Nanobody design against an S-protein homolog from fabids

The target was an S-protein homolog from fabids, possibly a single domain of it: MTVNITNEISGVNNQLTVHCKSGDDDLGVHKLPHLVSYTFTFRPNFWGSTLFYCKFQWSSWLHYFDIYKDSRDNLRCNQTLCLWIISEKGICMFNYDTKNYDYCYAWPLAK

The starting nanobody, numbered sequentially along the chain rather than by an antibody scheme: DVQLVESGGGLVQPGGSLRLSCAASESIFRYNPMAWYRQGPGEQRELVAVILNNVPPYYADSVKGRFTISRDNAKNMVYLLMSNLRPEDTAVYYCNRLVGGPWGQGTQVTVSS

Backbone model:
Amino acid sequence: MTVNITNEISGVNNQLTVHCKSGDDDLGVHKLPHLVSYTFTFRPNFWGSTLFYCKFQWSSWLHYFDIYKDSRDNLRCNQTLCLWIISEKGICMFNYDTKNYDYCYAWPLAK
Amino acid sequence: DVQLVESGGGLVQPGGSLRLSCAASESIFRYNPMAWYRQGPGEQRELVAVILNNVPPYYADSVKGRFTISRDNAKNMVYLLMSNLRPEDTAVYYCNRLVGGPWGQGTQVTVSS
């Protein structure tokens, strides 16, 4: 399984800092300029309980998101590739059925 | 203004092969995943293949085992080797980032007897 995260944050101070972890792994801190991507690969565990969660920071904003959950994402990612875009309004994943980034989750309004 | 120039399309018989090329104008593209899309007559543009950094490429099920995506980062080039072509592969082929537009003019591939 592969997860790809692309920085679509626009405006000033649009560098996206990404820090993803699972129960077993710390994937480190990655700073993404506008339109640059971070990609990582893993094998889902036998129990179907694989979870990766990420901290996203840009400008004065800080948000957390479960970037991969087996229960939500295994079938959505065509069992192969999860494509995410990050914007000021939220995070969206590519939908292979509609061919659009329409699995969207809004960021909370409070910091 | 990003320039993406697709080339290498043409008319080919079923079972034939073509190699498409994509020239990108900016070096930032060599650090990003790049993709080939295609749009058949009356259809929505669909994702065909993705070349990623340091992981295996992705292929749509309809092209697995027949198409190979590759890149030359020194030249900012992306390629799609298409083999065992079928009439349903007839489309305009586009290269781009995973996030969409702006789009180039594309290159027409026509598979017909």
């Amino acid at each position: 399984m592969t997860v790809n995260i692309t920085n679509e944050i626009s405006g000033v101070n649009n560098q996206l800092t990404v820090h993803c972890k699972s129960g077993d792994d710390d994937l480190g801190v990655h700073k993404l300029p506008h339109l640059v991507s971070y990609t990582f690969t893993f094998r889902p565990n036998f129990w179907g309980s694989t979870l990766f969660y990420c901290k996203f920071q840009w400008s004065s904003w800080l948000h957390y998101f479960d970037i991969y959950k087996d229960s939500r994402d295994n079938l959505r990612c065509n069992q192969t590739l999860c494509l995410w875009i990050i914007s000021e309004k939220g995070i969206c994943m590519f939908n292979y059925d509609t061919k659009n980034y329409d699995y969207c989750y809004a960021w909370p309004l409070a910091k | 203004d990003v320039q993406l120039v697709e080339s290498g399309g043409g008319l080919v018989q079923p079972g034939g092969s073509l190699r498409l090329s994509c020239a990108a104008s900016e070096s930032i593209f060599r650090y990003n995943p790049m993709a080939w899309y295609r749009q058949g007559p009356g259809e929505q543009r669909e994702l065909v293949a993705v070349i990623l950094n340091n992981v295996p490429p992705y292929y749509a099920d309809s092209v697995k085992g027949r198409f190979t995506i590759s890149r030359d980062n020194a030249k900012n080039m992306v390629y799609l080797l298409m083999s065992n072509l079928r009439p349903e592969d007839t489309a305009v082929y586009y290269c781009n980032r995973l996030v969409g537009g702006p789009w180039g003019q594309g290159t027409q591939v026509t598979v017909s007897s």

All structures and binding changes here were computed, not observed in experiments.

Step 1 was P56->R in CDR2. Put simply, it was predicted to make the binder stick less tightly. P56 had no lasting contact with the target, and with arginine the complex could not be modelled reliably. No lost side-chain contact explained this, though proline may have helped shape the loop.

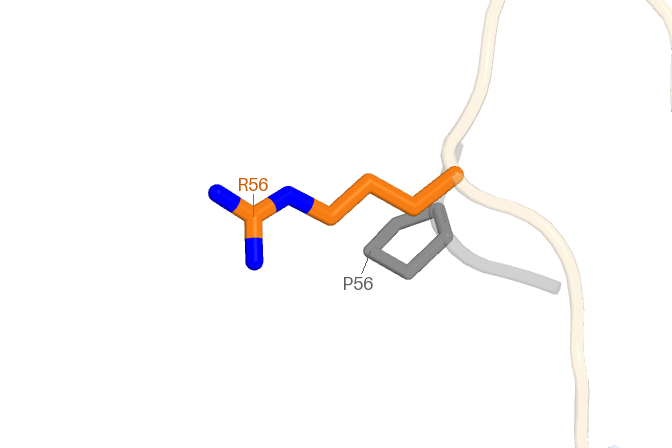
P56->R, with no target residue near enough to draw; close-ups show old side chains in gray, new ones in orange and target residues in blue. In every panel, a dashed line is a polar contact in that particular model; the text counts only contacts that most of the models share.

Step 2 tried Y58->W in CDR2, which likely tied with the incumbent on binding and was not kept. The tyrosine had hydrogen-bonded to target N78 and rested against T80, L81 and Y96. Tryptophan retained only L81 and Y96, so the hydrogen bond seemed dispensable, or the larger ring made up for it.

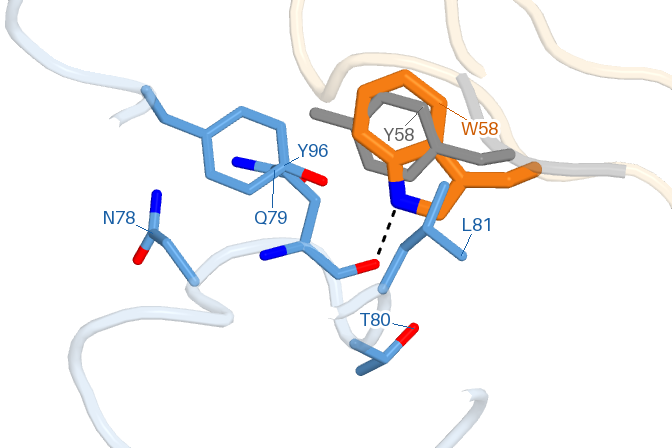
Y58->W beside target N78, T80, L81 and Y96.

Step 3 modified CDR1 through N32->R, and predicted affinity fell. N32 had hydrogen-bonded to the backbone of target L35 and S37 and lain against V36. The arginine variant had no dependable placement, perhaps because a long, charged side chain fitted poorly so near the target strand.

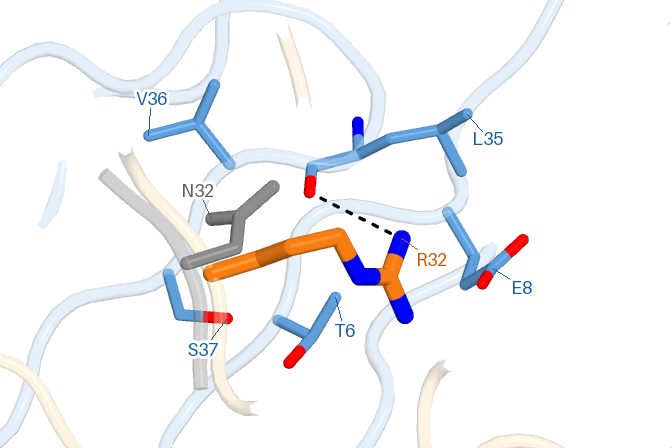
N32->R near target E8, L35, V36 and S37.

In step 4, V99->I in CDR3 was expected to loosen the binder's hold. Valine had nestled against target T6, E8 and I85, whereas isoleucine left the binding geometry uncertain. The site may have had little room for an extra carbon.

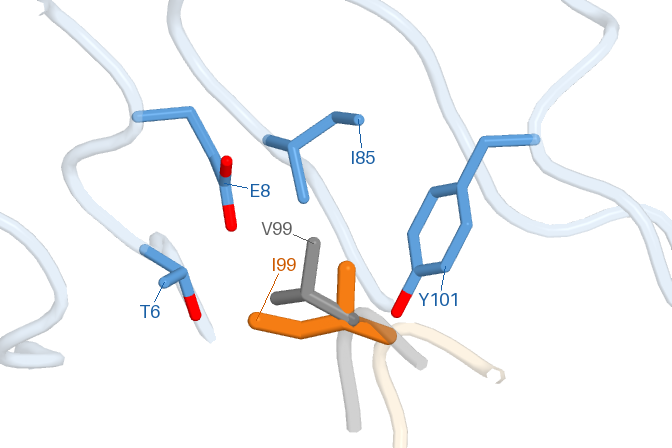
V99->I among target T6, E8, I85 and Y101.

Step 5 combined N32->G/P33->V/V99->P and likely lost to the incumbent on binding. It removed the hydrogen-bonding side chain at binder position 32, replaced the proline lying on target S37 and altered the CDR3 contact with target T6, E8 and I85. No trustworthy complex emerged, and the substitutions could not be judged separately.

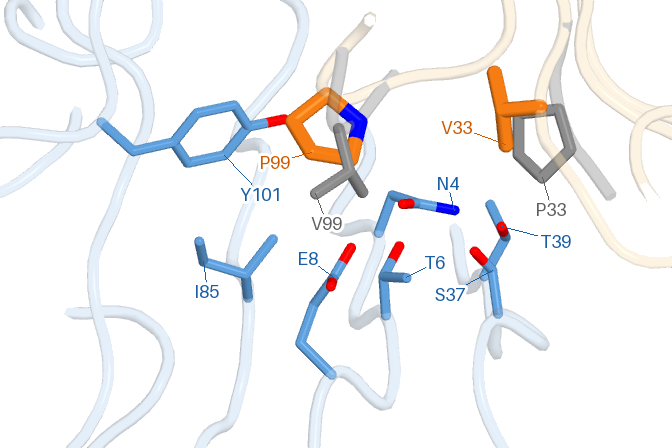
V99->P and P33->V with target T6, E8, S37 and I85.

Step 6 changed CDR2 through V55->A, and predicted affinity rose, making this the new incumbent. Both valine and alanine only grazed target T2, T39 and T41. The contacts therefore did not explain the gain, although a smaller side chain may have sat more easily against these threonines.

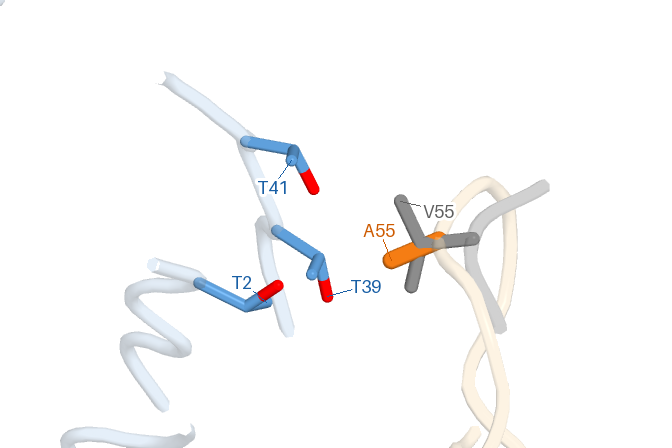
V55->A facing target T2, T39 and T41.

In step 7, N32->Q was predicted to make the binder stick far less tightly. In the incumbent, the asparagine hydrogen-bonded to the backbone of target L35. Glutamine offered the same amide on a longer arm, yet the binder found no convincing position. As with arginine, length may have been the problem.

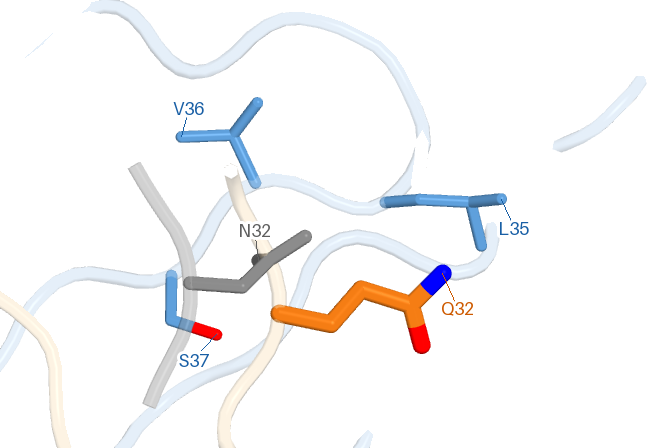
N32->Q alongside target L35, V36 and S37.

Step 8 brought together N32->G/L52->V/P56->R, which likely beat the incumbent on binding and replaced it. G32 gave up the hydrogen bond to target L35 and only brushed L35 and S37. Binder L52 had touched target L81, while the shorter V52 also met N4 and T39. Position 56 went from skimming target T41 to skimming L81.

Elsewhere, framework L47 settled onto target F94 and K99, and binder R97 regained the starting design's salt bridge with target E8. Binder P33 and E46 left target S37 and K99, respectively, and Y58 lost its bond to target N78. This suggested that the whole binder had shifted slightly. No substitution could take sole credit, and two had appeared in earlier losing variants, so context evidently mattered.

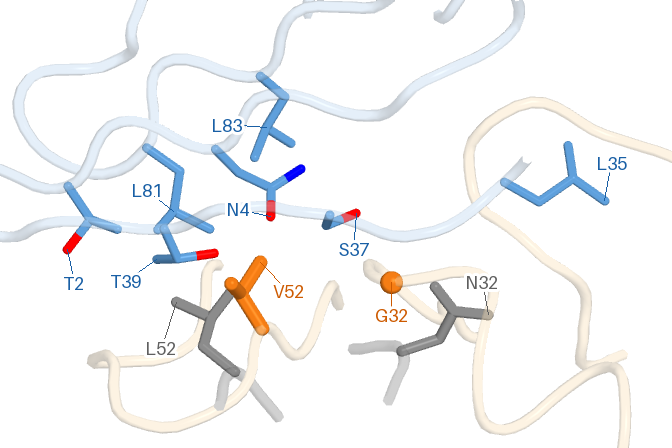
L52->V and N32->G with target N4, L35, S37, T39 and L81.

Step 9 introduced V52->I, and computed affinity dropped. Valine had contacted target N4, T39 and L81, but isoleucine kept only L81. The added bulk may have held CDR2 away from the target's strands.

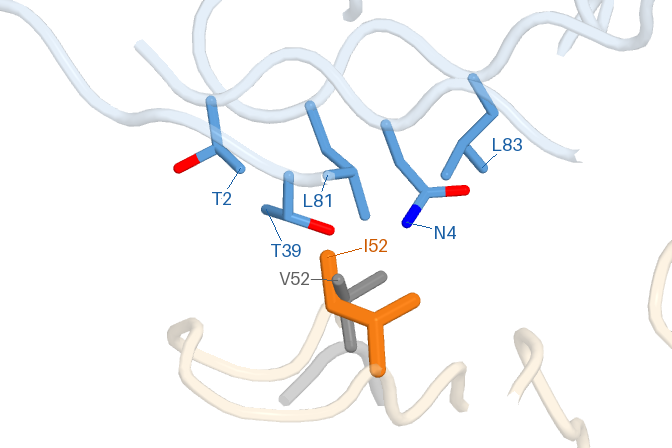
V52->I near target N4, T39, L81 and L83.

In step 10, G32->H/P33->L/L98->V was expected to weaken binding greatly. Binder G32 had lain lightly by target L35 and S37, P33 against N4, and L98 against L83, F94 and Y101. The variant could not be placed with confidence. Crowding in CDR1 and poorer hydrophobic coverage by CDR3 were both plausible, but neither was tested alone here.

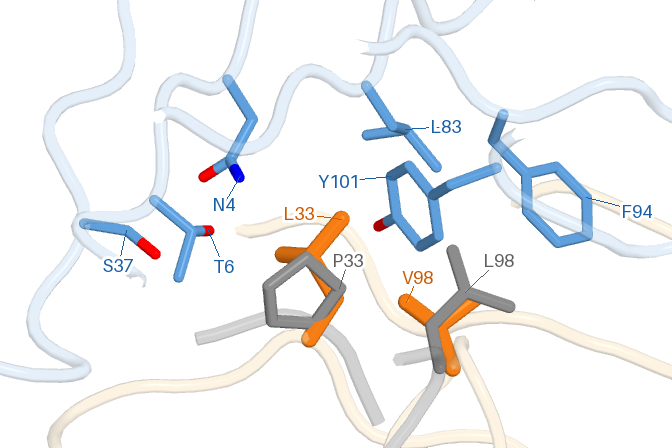
L98->V and P33->L, laid onto the earlier design's pose, with target N4, L83, F94 and Y101.

Step 11 tested M34->L in CDR1, which likely won on binding and became the incumbent. Neither side chain made a persistent target contact. However, the backbone of binder G32 gained a hydrogen bond to target S37, P33 reached target L83, and R56 reached target T80. Leucine presumably acted indirectly, by changing how the loops were supported.

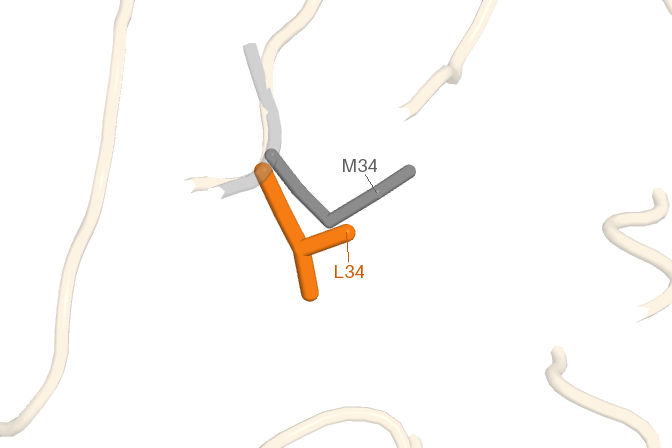
M34->L, with no target residue close enough to be drawn.

Step 12 altered all three CDRs through Y31->W/N53->M/L98->Y, and predicted affinity fell steeply. Binder Y31 had leaned on target L35, N53 had just reached T39, and L98 had rested on F94 and Y101. Each replacement was larger, and no reliable arrangement resulted. Excess bulk was a possible cause, though it could not be pinned on one position.

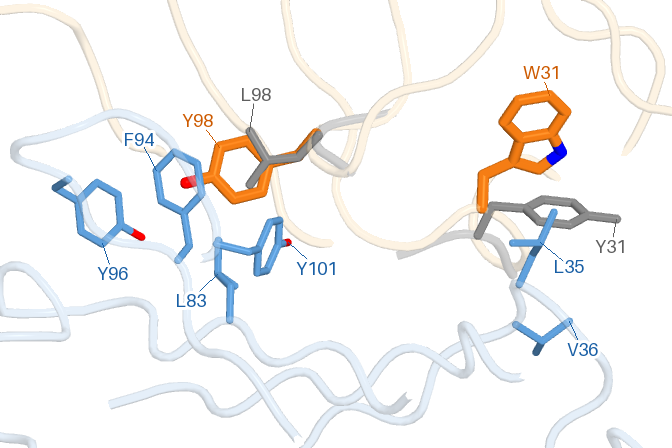
L98->Y and Y31->W, laid onto the earlier design's pose, with target L35, V36, F94 and Y101.

In step 13, the reversion V52->L was predicted to make the binder stick much less tightly. Valine had been touching target N4 and L81, and leucine left the docking unresolved. Together with isoleucine, this suggested that the current interface needed a compact residue here, even though the starting design had accommodated leucine.

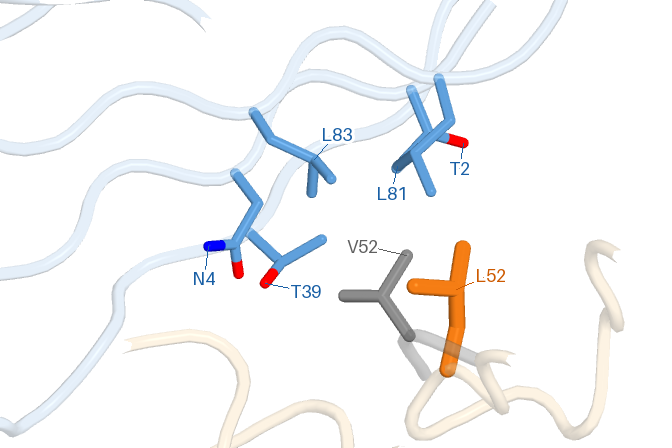
V52->L near target N4, T39, L81 and L83.

Step 14 was F29->S in CDR1, which likely outdid the incumbent on binding and was carried forward. Neither residue engaged the target consistently. Binder Y31 gained contact with target V36, G32 exchanged its hydrogen bond to target S37 for a backbone-to-backbone one with L35, and V52 met target L83, while R56 left target T80. Removing the ring may have let CDR1 lie differently along the target strand.

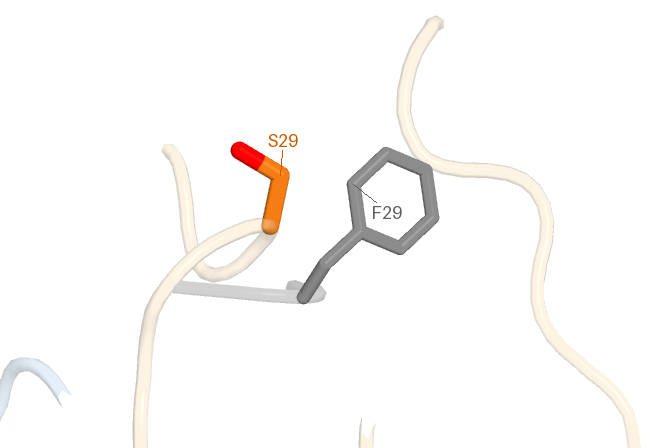
F29->S, with no target residue within drawing range.

Step 15 modified CDR3 through R97->Q, and expected affinity fell sharply. Arginine had formed a salt bridge with target E8, whereas neutral glutamine held no stable contact, pointing to the importance of the charge pair. The backbone hydrogen bonds from binder Y31 and G32 to target S37 and L35 also disappeared, as did the contact of V52 with target L83.

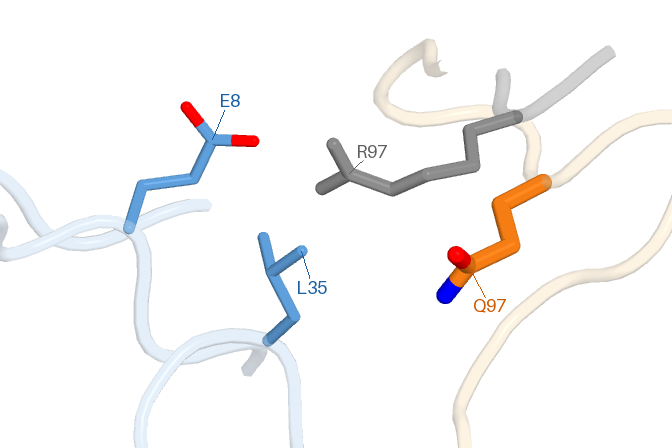
R97->Q beside target E8 and L35.

In step 16, L98->A was predicted to loosen binding greatly. Leucine had covered target F94 and Y101, while alanine made just a backbone hydrogen bond to Y101, probably being too short to bury those rings. The same Y31, G32 and V52 contacts were lost as in step 15. New ones, from binder G32, L47 and V50 to target S37, Y96 and L81 respectively, did not compensate.

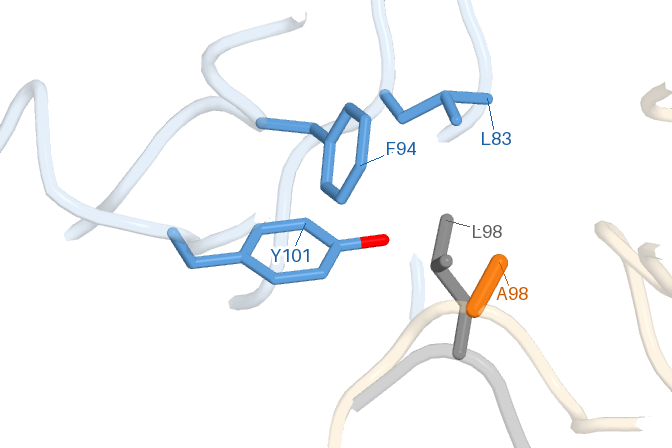
L98->A facing target L83, F94 and Y101.

Step 17 tried A55->L, which likely lost to the incumbent on binding by a wide margin. Both residues rested against target T2, but the same Y31, G32 and V52 contacts vanished again. Since alanine had also beaten valine, bulk here probably nudged the binder out of its preferred position.

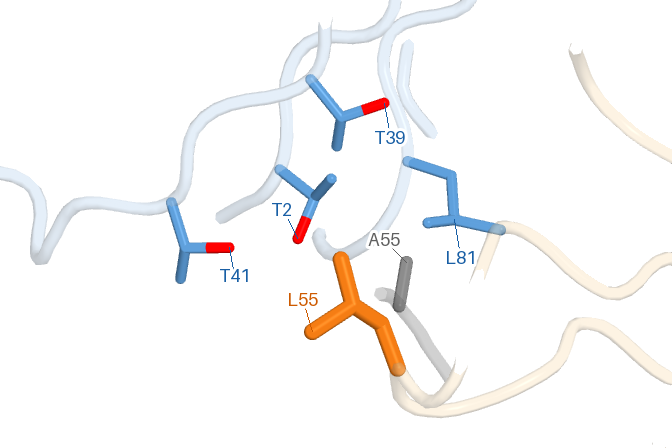
A55->L near target T2, T39, T41 and L81.

Step 18 introduced L98->F, and computed affinity dropped heavily. Phenylalanine kept target F94 and Y101 and added L83. Yet binder V52 moved from target L83 to T39 and L81, G32 bonded to target S37 instead of L35, and Y31 lost its bond to S37. The ring may have displaced the other loops, although these recurring losses could also have reflected a fragile modelled arrangement. Both smaller and larger residues had thus fared worse than leucine.

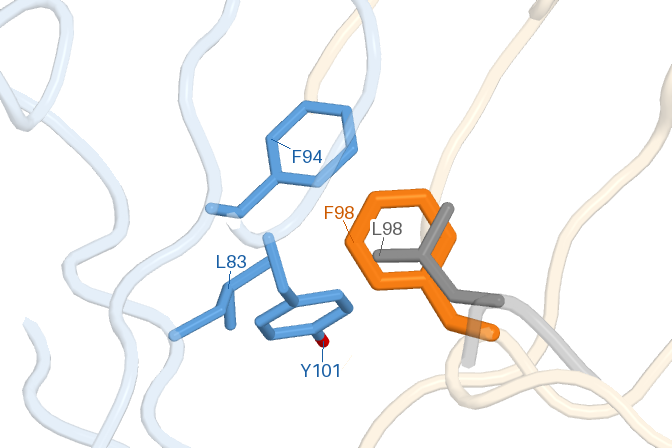
L98->F against target L83, F94 and Y101.

The best design came from step 14 and carried F29->S/N32->G/M34->L/L52->V/V55->A/P56->R. It had a confidently modelled interface and was predicted to bind far better than the start: DVQLVESGGGLVQPGGSLRLSCAASESISRYGPLAWYRQGPGEQRELVAVIVNNARPYYADSVKGRFTISRDNAKNMVYLLMSNLRPEDTAVYYCNRLVGGPWGQGTQVTVSS

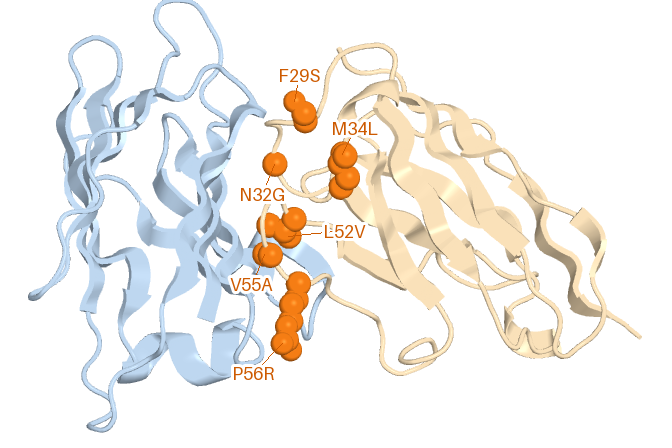
The whole final complex, with the target in pale blue, the binder in pale orange and side chains that differ from the start as orange spheres.

Overall, the predictions favored a binder that sat close to the target's strands. In CDR3, they favored positively charged R97 opposite target E8, a medium-sized aliphatic L98 on target F94 and Y101, and compact V99 by target E8, I85 and Y101. In CDR1, the backbone of binder residues 30 to 32 hydrogen-bonded to target L35 and S37, with Y31 on target L35 and V36, and P33 on N4 and L83. Behind these contacts, S29 and L34 appeared to help indirectly.

In CDR2, the predictions favored small side chains, with V52 against target N4 and L83 and A55 against T2, while the N53 backbone bonded to target T39. Binder position 58 accepted either aromatic tested against target Y96, and framework L47 covered target F94 and K99. The predictions argued against longer side chains at binder positions 32, 52, 55 and 99, against shrinking or enlarging L98, and against removing the charge at 97.